Engineer: How does a small protein grip a surface that mixes acidic side chains, polar amides and exposed aromatic rings? That is the problem posed by this site on the Activator of Hsp90 ATPase homologue 1/2-like C-terminal domain-containing protein from a Bacteroidia bacterium.

The target sequence is MSTGFVISMKYVLYGSPKQVYEALTDSGAIEQWSNSKGTLEAKKEGDFNWFDGWASGTVVAVDKNKSLQFTWKASNWGKKTKESMVNIQLNDHAAGTEVILTHADLPNADEQKKHRNGWVDYVLDPLNDYFSFKMAAN

The starting minibinder is MRIEIRIFYRPRRLQIIIIIRPDDDDDDDDIIILITLNRAPGDPDKYTLSVSFYNSNLDLLAFVRVVFFLNLLQ

Here is the predicted structure of the unmutated complex.
Amino acid sequence: MSTGFVISMKYVLYGSPKQVYEALTDSGAIEQWSNSKGTLEAKKEGDFNWFDGWASGTVVAVDKNKSLQFTWKASNWGKKTKESMVNIQLNDHAAGTEVILTHADLPNADEQKKHRNGWVDYVLDPLNDYFSFKMAAN
Amino acid sequence: MRIEIRIFYRPRRLQIIIIIRPDDDDDDDDIIILITLNRAPGDPDKYTLSVSFYNSNLDLLAFVRVVFFLNLLQ
């Protein structure tokens, strides 16, 4: 079958599925946790743009508070490079939300390794810092 | 007036929380300052510094973000 490069991971976020979904799709929240401008319009064919345009694409499907599917192209990829595909599923967890992240059709092994580390360092850990800030500041 | 400082260090990300408490007997006047410094994805020399000001209800009062470049010989 295809030799496409895939990331698959599970990660626990310290917010409810509703809180995580809102943090991923509200531009004010995105700016707070990512420390950059971004959008993820929660509708079919909506805009996706994170990290001041470094990652961009189009929303393919949404299920409010449960899942998001969108395409992903890094700005340093060549114009002939096929866009990758991200699927995020949000499940209830005792500590908040279990996120199931799949990032498929990455262009090569180097990008797979960089994005695997990048998902943790630029998205998932910052989201948990964001949720922890809201709890600790109270 | 009391000032509390909390520092959180992560790979590629530093956060500093400063809580300014004008009076010990009432915390509804607190001002919370969040300072975030992180490296940008895709460019190893690009950094973003932000400063956010919040009231005790975590309403955002003010926000400043600066993008800069720093070349460290490493």

Analyst: The structures and binding effects are all model predictions, so experiments might show something different. Each step makes swaps in the binder and is compared with the parent sequence, the best design so far.

Engineer: Consider R13L. Does it raise, lower, or preserve predicted binding?

Analyst: Lowers it sharply. In strand 2, R13 rests against target P126 and forms a salt bridge with target D129. Leucine, shorter and uncharged, only grazes D129, so the lost charge pairing probably matters.

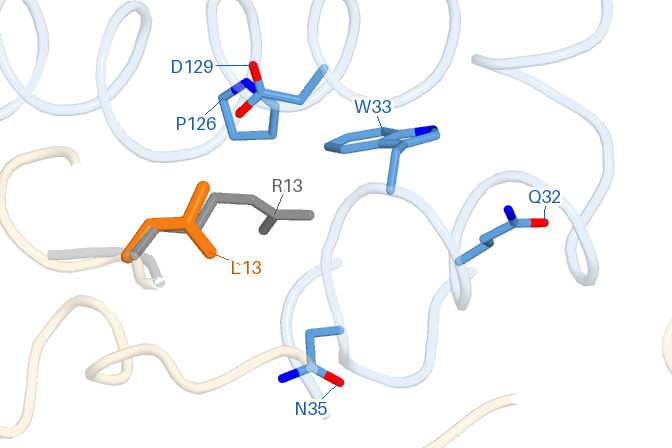
R13L near target P126 and D129, with the old side chain gray, the new one orange and target residues blue. Only one of the repeated predictions is pictured each time, with dashes for its possible hydrogen bonds; only those that persist from model to model count as bonds in the text.

Engineer: Can you tell me whether P41T improves or worsens predicted binding?

Analyst: Worsens it greatly. This loop proline nestles against target F51, W54 and Y122, whereas the threonine variant has no reliable placement. Proline's rigid, nonpolar ring plausibly suits that aromatic cluster.

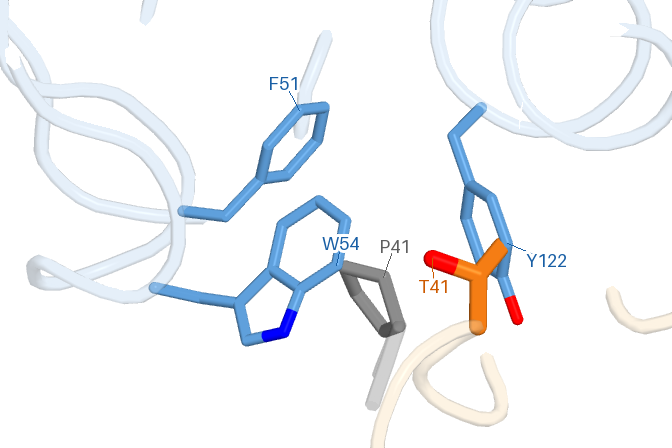
P41T laid onto the parent's pose, beside target F51, W54 and Y122.

Engineer: Pick the word for R10Y/R13L's predicted binding: stronger or weaker?

Analyst: Much weaker. R10, in strand 1, joins R13 in pairing with target D129. Both charges vanish, and no dependable pose remains. R13L is already damaging alone, so tyrosine's share is unclear.

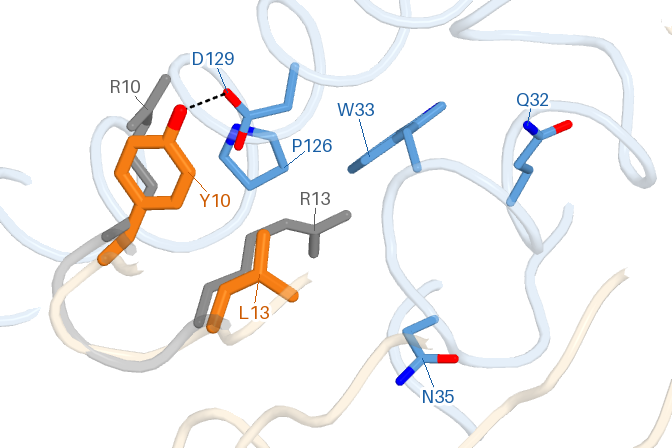
R10Y/R13L near target P126 and D129.

Engineer: Does A40I raise, lower, or preserve predicted binding?

Analyst: Preserves it, so the parent sequence stays. The loop alanine's backbone hydrogen-bonds to target Y122. Isoleucine gives that up and brushes target F51, D52 and Y122, while binder T48 and R65 add contacts with target N35, perhaps compensating.

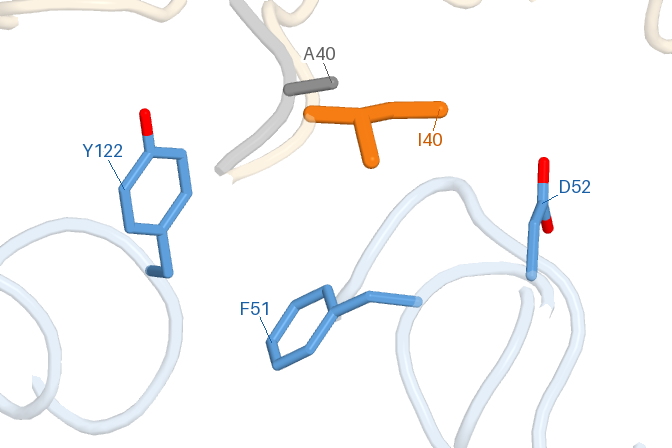
A40I beside target F51, D52 and Y122.

Engineer: Does P41L/Y54R improve or worsen predicted binding?

Analyst: Worsens it substantially. Leucine touches the same aromatics as proline. In strand 4, arginine keeps tyrosine's contact with target F133 and adds a hydrogen bond to target Q32. These contacts don't explain the drop, and neither swap can be blamed individually.

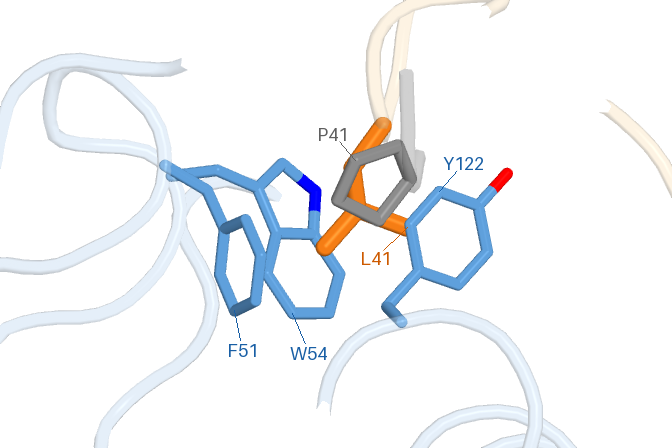
P41L against target F51, W54 and Y122.

Engineer: With I17L, is predicted binding stronger or weaker?

Analyst: Neither; about equal, and it isn't kept. Both greasy side chains reach target F133 from strand 2. Binder L34 loses its F133 contact and binder T36 its backbone bond to target N35, at little apparent cost.

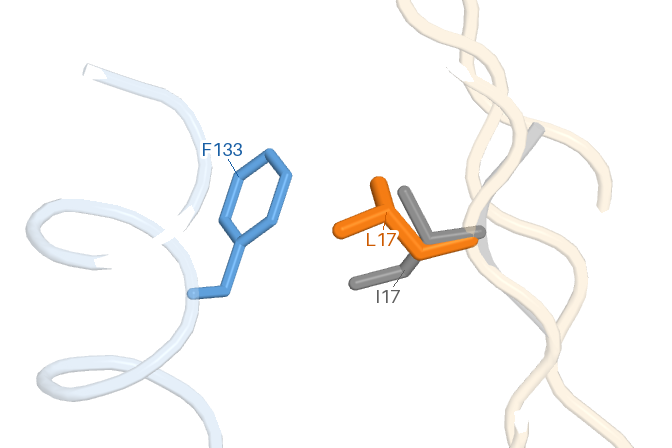
I17L against target F133.

Engineer: Consider G42N. What happens to predicted binding?

Analyst: It falls. The loop glycine scarcely meets target W54, while asparagine presses against it and hydrogen-bonds to target N76. Despite those additions, the loop may need glycine's small size or backbone freedom.

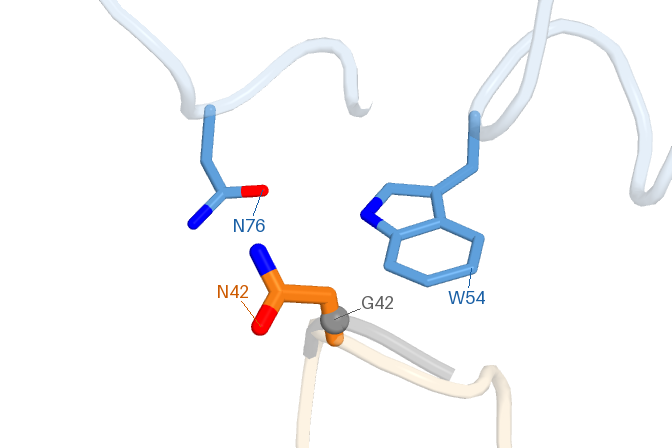
G42N beside target W54 and N76.

Engineer: Can you tell me whether G42I improves or worsens predicted binding?

Analyst: Worsens it greatly. Isoleucine lies against target W54 and N76, again making more contact than glycine. With polar and nonpolar replacements both faring worse, crowding or loop strain seems likely.

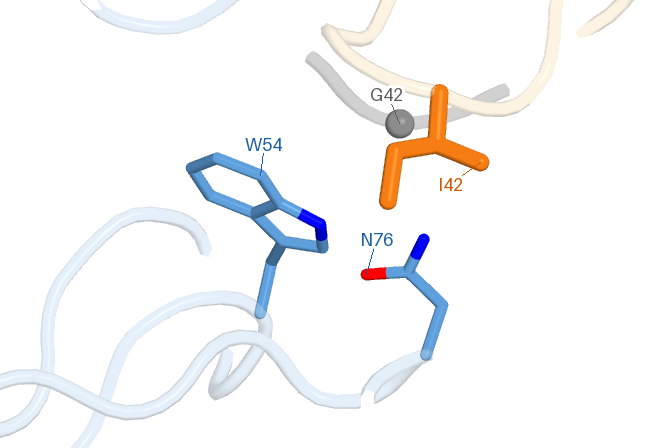
G42I beside target W54 and N76.

Engineer: Pick the word for F63R's predicted binding: stronger or weaker?

Analyst: Neither, so the parent sequence stands. In strand 5, arginine keeps phenylalanine's packing on target E31 and adds a salt bridge there; binder R10 also pairs with target D125. Exposed ion pairs often barely repay the cost of shedding water.

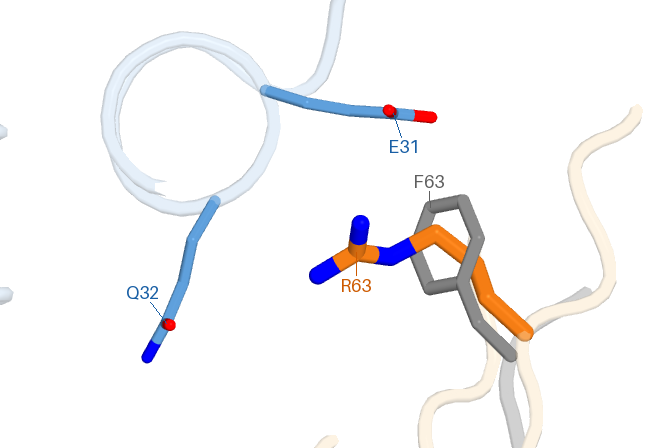
F63R near target E31 and Q32.

Engineer: Does R10D/P41K raise, lower, or preserve predicted binding?

Analyst: Lowers it steeply, leaving no trustworthy pose. Aspartate replaces a partner of target D129 with a like charge, and lysine puts a charged, flexible chain where proline meets the aromatics. Either could be responsible.

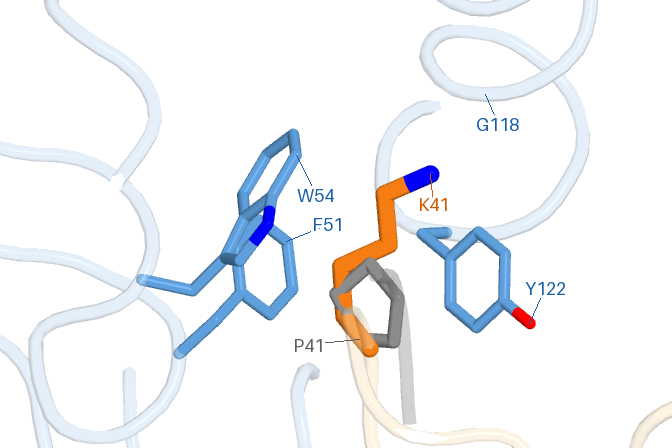
P41K near target F51, W54 and Y122.

Engineer: Does S52F improve or worsen predicted binding?

Analyst: Improves it, and this becomes the parent sequence. The strand 4 serine has no stable contact, but phenylalanine lies against target Q32, as binder Y54 and L60 now do. The ring probably fills a gap around that glutamine. Binder L58 also gains a backbone bond to target K134, while binder R65 loses both a salt bridge with target D52 and its unfavorable closeness to target K37.

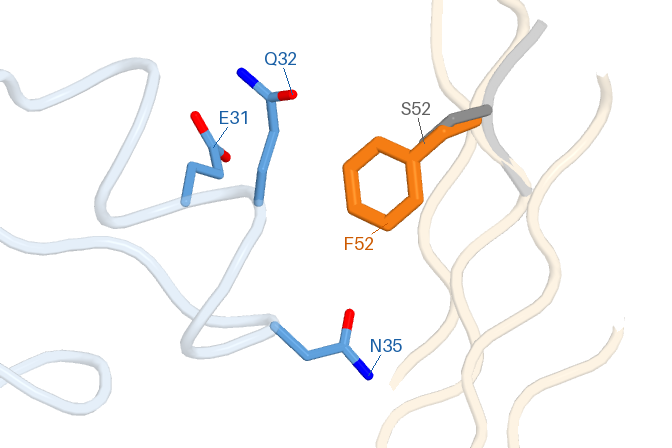
S52F near target E31, Q32 and N35.

Engineer: With N38D, is predicted binding stronger or weaker?

Analyst: Weaker. In strand 3, aspartate keeps asparagine's hydrogen bond and packing with target N35. However, binder R13 loses its bridge to target D129, and binder Y54 leaves target Q32. Negative charge may unsettle the fit on this acidic surface.

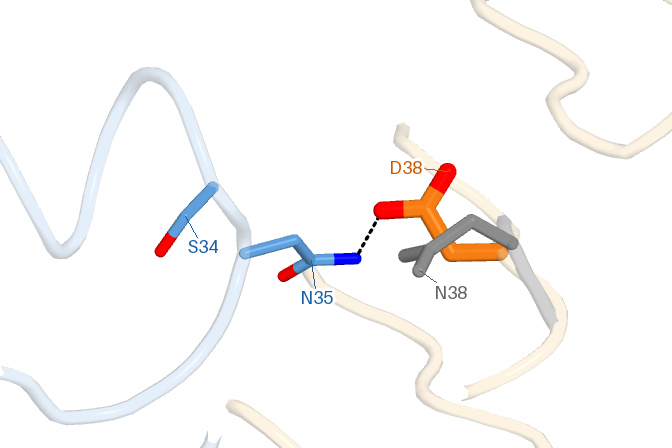
N38D beside target S34 and N35.

Engineer: Consider T36I/N57H. Does it raise, lower, or preserve predicted binding?

Analyst: Lowers it. In strand 3, isoleucine still touches target N35 but lacks threonine's backbone bond to it. Loop position 57 has no lasting contact either way. Backbone bonds to target Y122 and K134 also disappear, though neither swap is isolated as the cause.

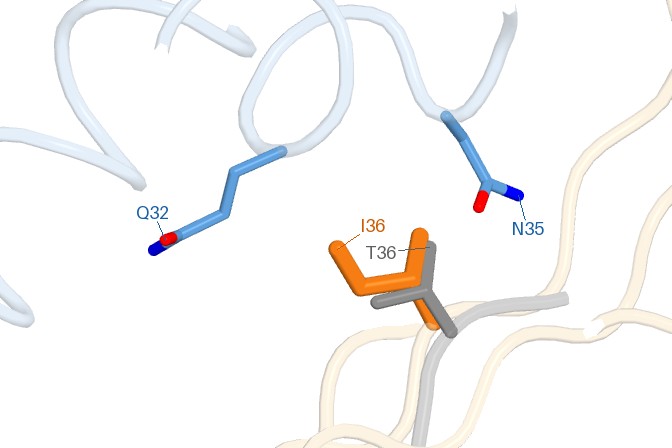
T36I near target Q32 and N35.

Engineer: Can you tell me whether L37M/K46A improves or worsens predicted binding?

Analyst: Worsens it severely, with no credible pose. L37 in strand 3 only skims target N35, while K46 in strand 4 forms a salt bridge with target D52. Alanine cannot make that bridge, but methionine might also disturb the fold.

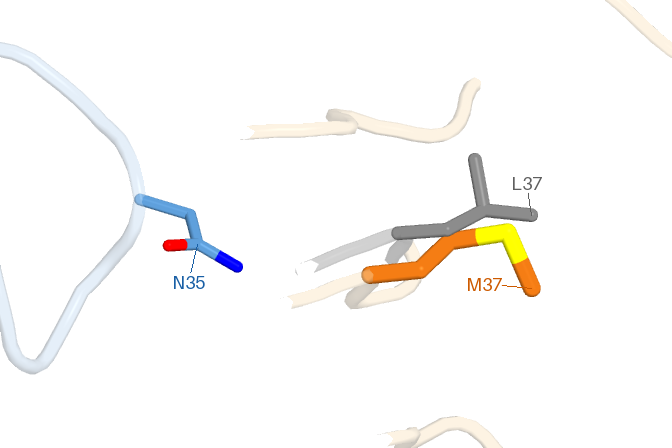
L37M near target N35.

Engineer: Pick the word for R13H/R65L's predicted binding: stronger or weaker?

Analyst: Far weaker, and the pose is uncertain. R65, in strand 5, pairs with target E31 and hydrogen-bonds to its backbone and to target N35, which leucine's side chain cannot do. Histidine, short and mostly neutral, is an unlikely substitute for R13 at target D129. Both may contribute.

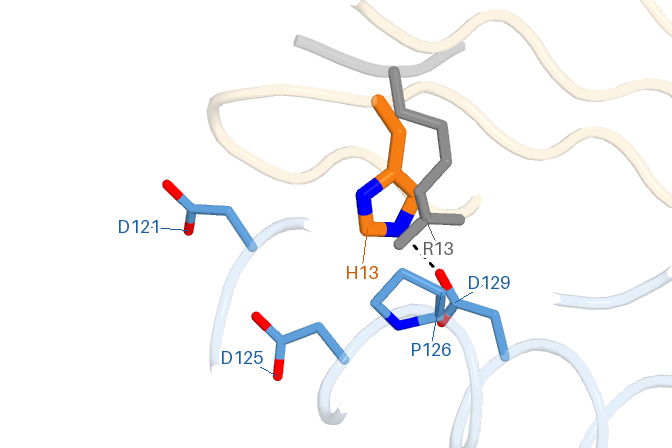
R13H near target D125, P126 and D129.

Engineer: Does I17T/N38H raise, lower, or preserve predicted binding?

Analyst: Lowers it sharply. Threonine still meets target F133, with less nonpolar surface. Histidine touches target N35 but loses asparagine's hydrogen bond, and binder T36 trades its backbone bond to N35 for a side-chain one. The swaps' effects can't be separated.

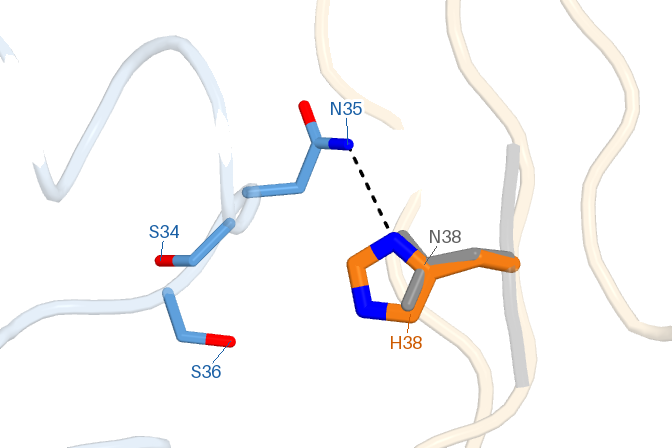
N38H near target S34, N35 and S36.

Engineer: Does F68I improve or worsen predicted binding?

Analyst: Worsens it. Neither side chain at this strand 5 position holds a contact with the target, so the interface offers no explanation. Phenylalanine may support the binder's own fold.

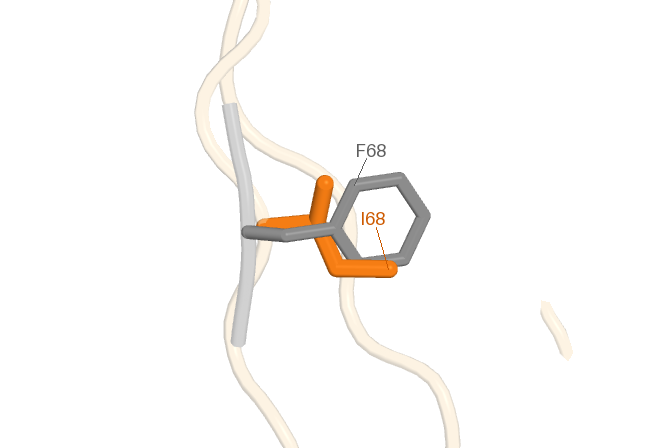
F68I, with no target residue near enough to draw.

Engineer: With N38Q, is predicted binding stronger or weaker?

Analyst: Neither; about equal, so it isn't adopted. The longer amide leaves target N35, bonding to the backbone of target S34 and leaning on target Y122. A neutral amide seems acceptable here with either set of partners.

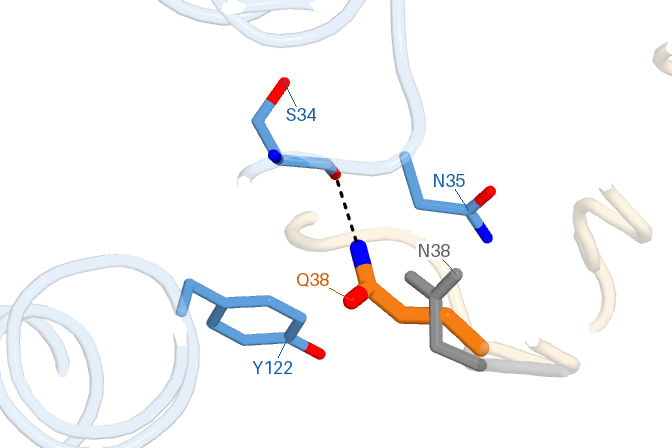
N38Q near target S34, N35 and Y122.

Engineer: Consider F8I/L58A. Does it raise, lower, or preserve predicted binding?

Analyst: Raises it, and both swaps are kept. In strand 1, isoleucine grazes target D129, where phenylalanine has no steady contact. In the loop, alanine gives up leucine's packing on target F133 and A137 but retains the backbone bond and packing with K134. Binder A40 loses its bond to target Y122. These contacts don't explain the gain, and neither swap can claim it alone.

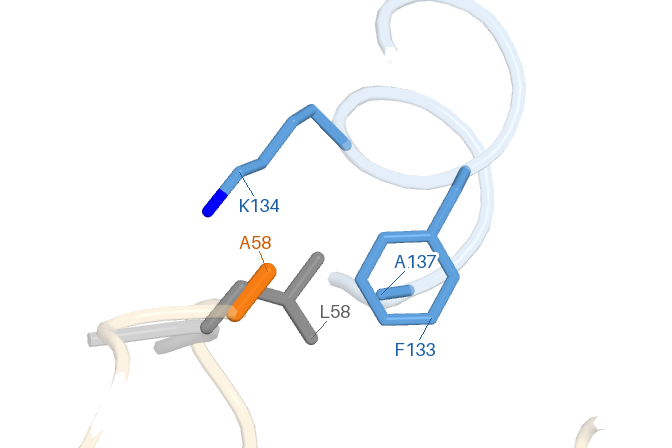
L58A near target F133, K134 and A137.

Engineer: Which design comes out best?

Analyst: F8I/S52F/L58A, predicted to bind far better than the start, with a confidently modelled interface.

Its sequence is MRIEIRIIYRPRRLQIIIIIRPDDDDDDDDIIILITLNRAPGDPDKYTLSVFFYNSNADLLAFVRVVFFLNLLQ

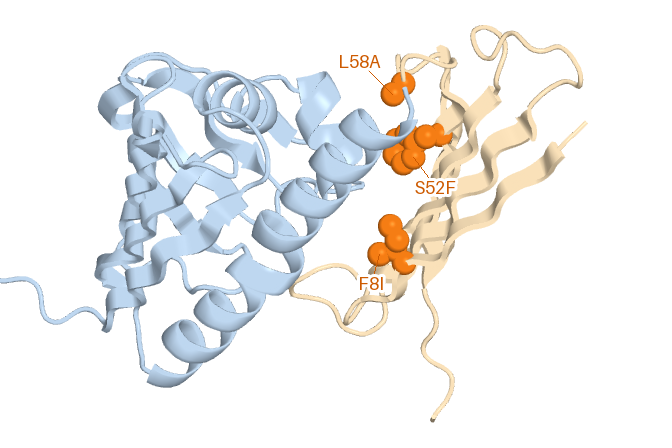
The final complex, with the target pale blue, the binder pale orange and side chains changed from the start as orange spheres.

Engineer: So what does this target want from a binder?

Analyst: The predictions favor positive side chains facing its acids: binder R10 and R13 at D129, R12 at D121, K46 at D52 and R65 at E31. Only R13's role is tested by a single swap, and an extra arginine at 63 brings no clear benefit.

They also favor nonpolar contact: binder P41 against target F51, W54 and Y122, isoleucine or leucine at 17 against target F133, and phenylalanine at 52 over target Q32. Around target N35, the favored arrangement has binder T36, T48 and S50 hydrogen-bonding, with a neutral amide at 38.

Keep binder G42 and F68, and the I8/A58 pair together. Avoid stripping the charge from 13, placing an acid at 38, or assuming that more contacts mean stronger predicted binding.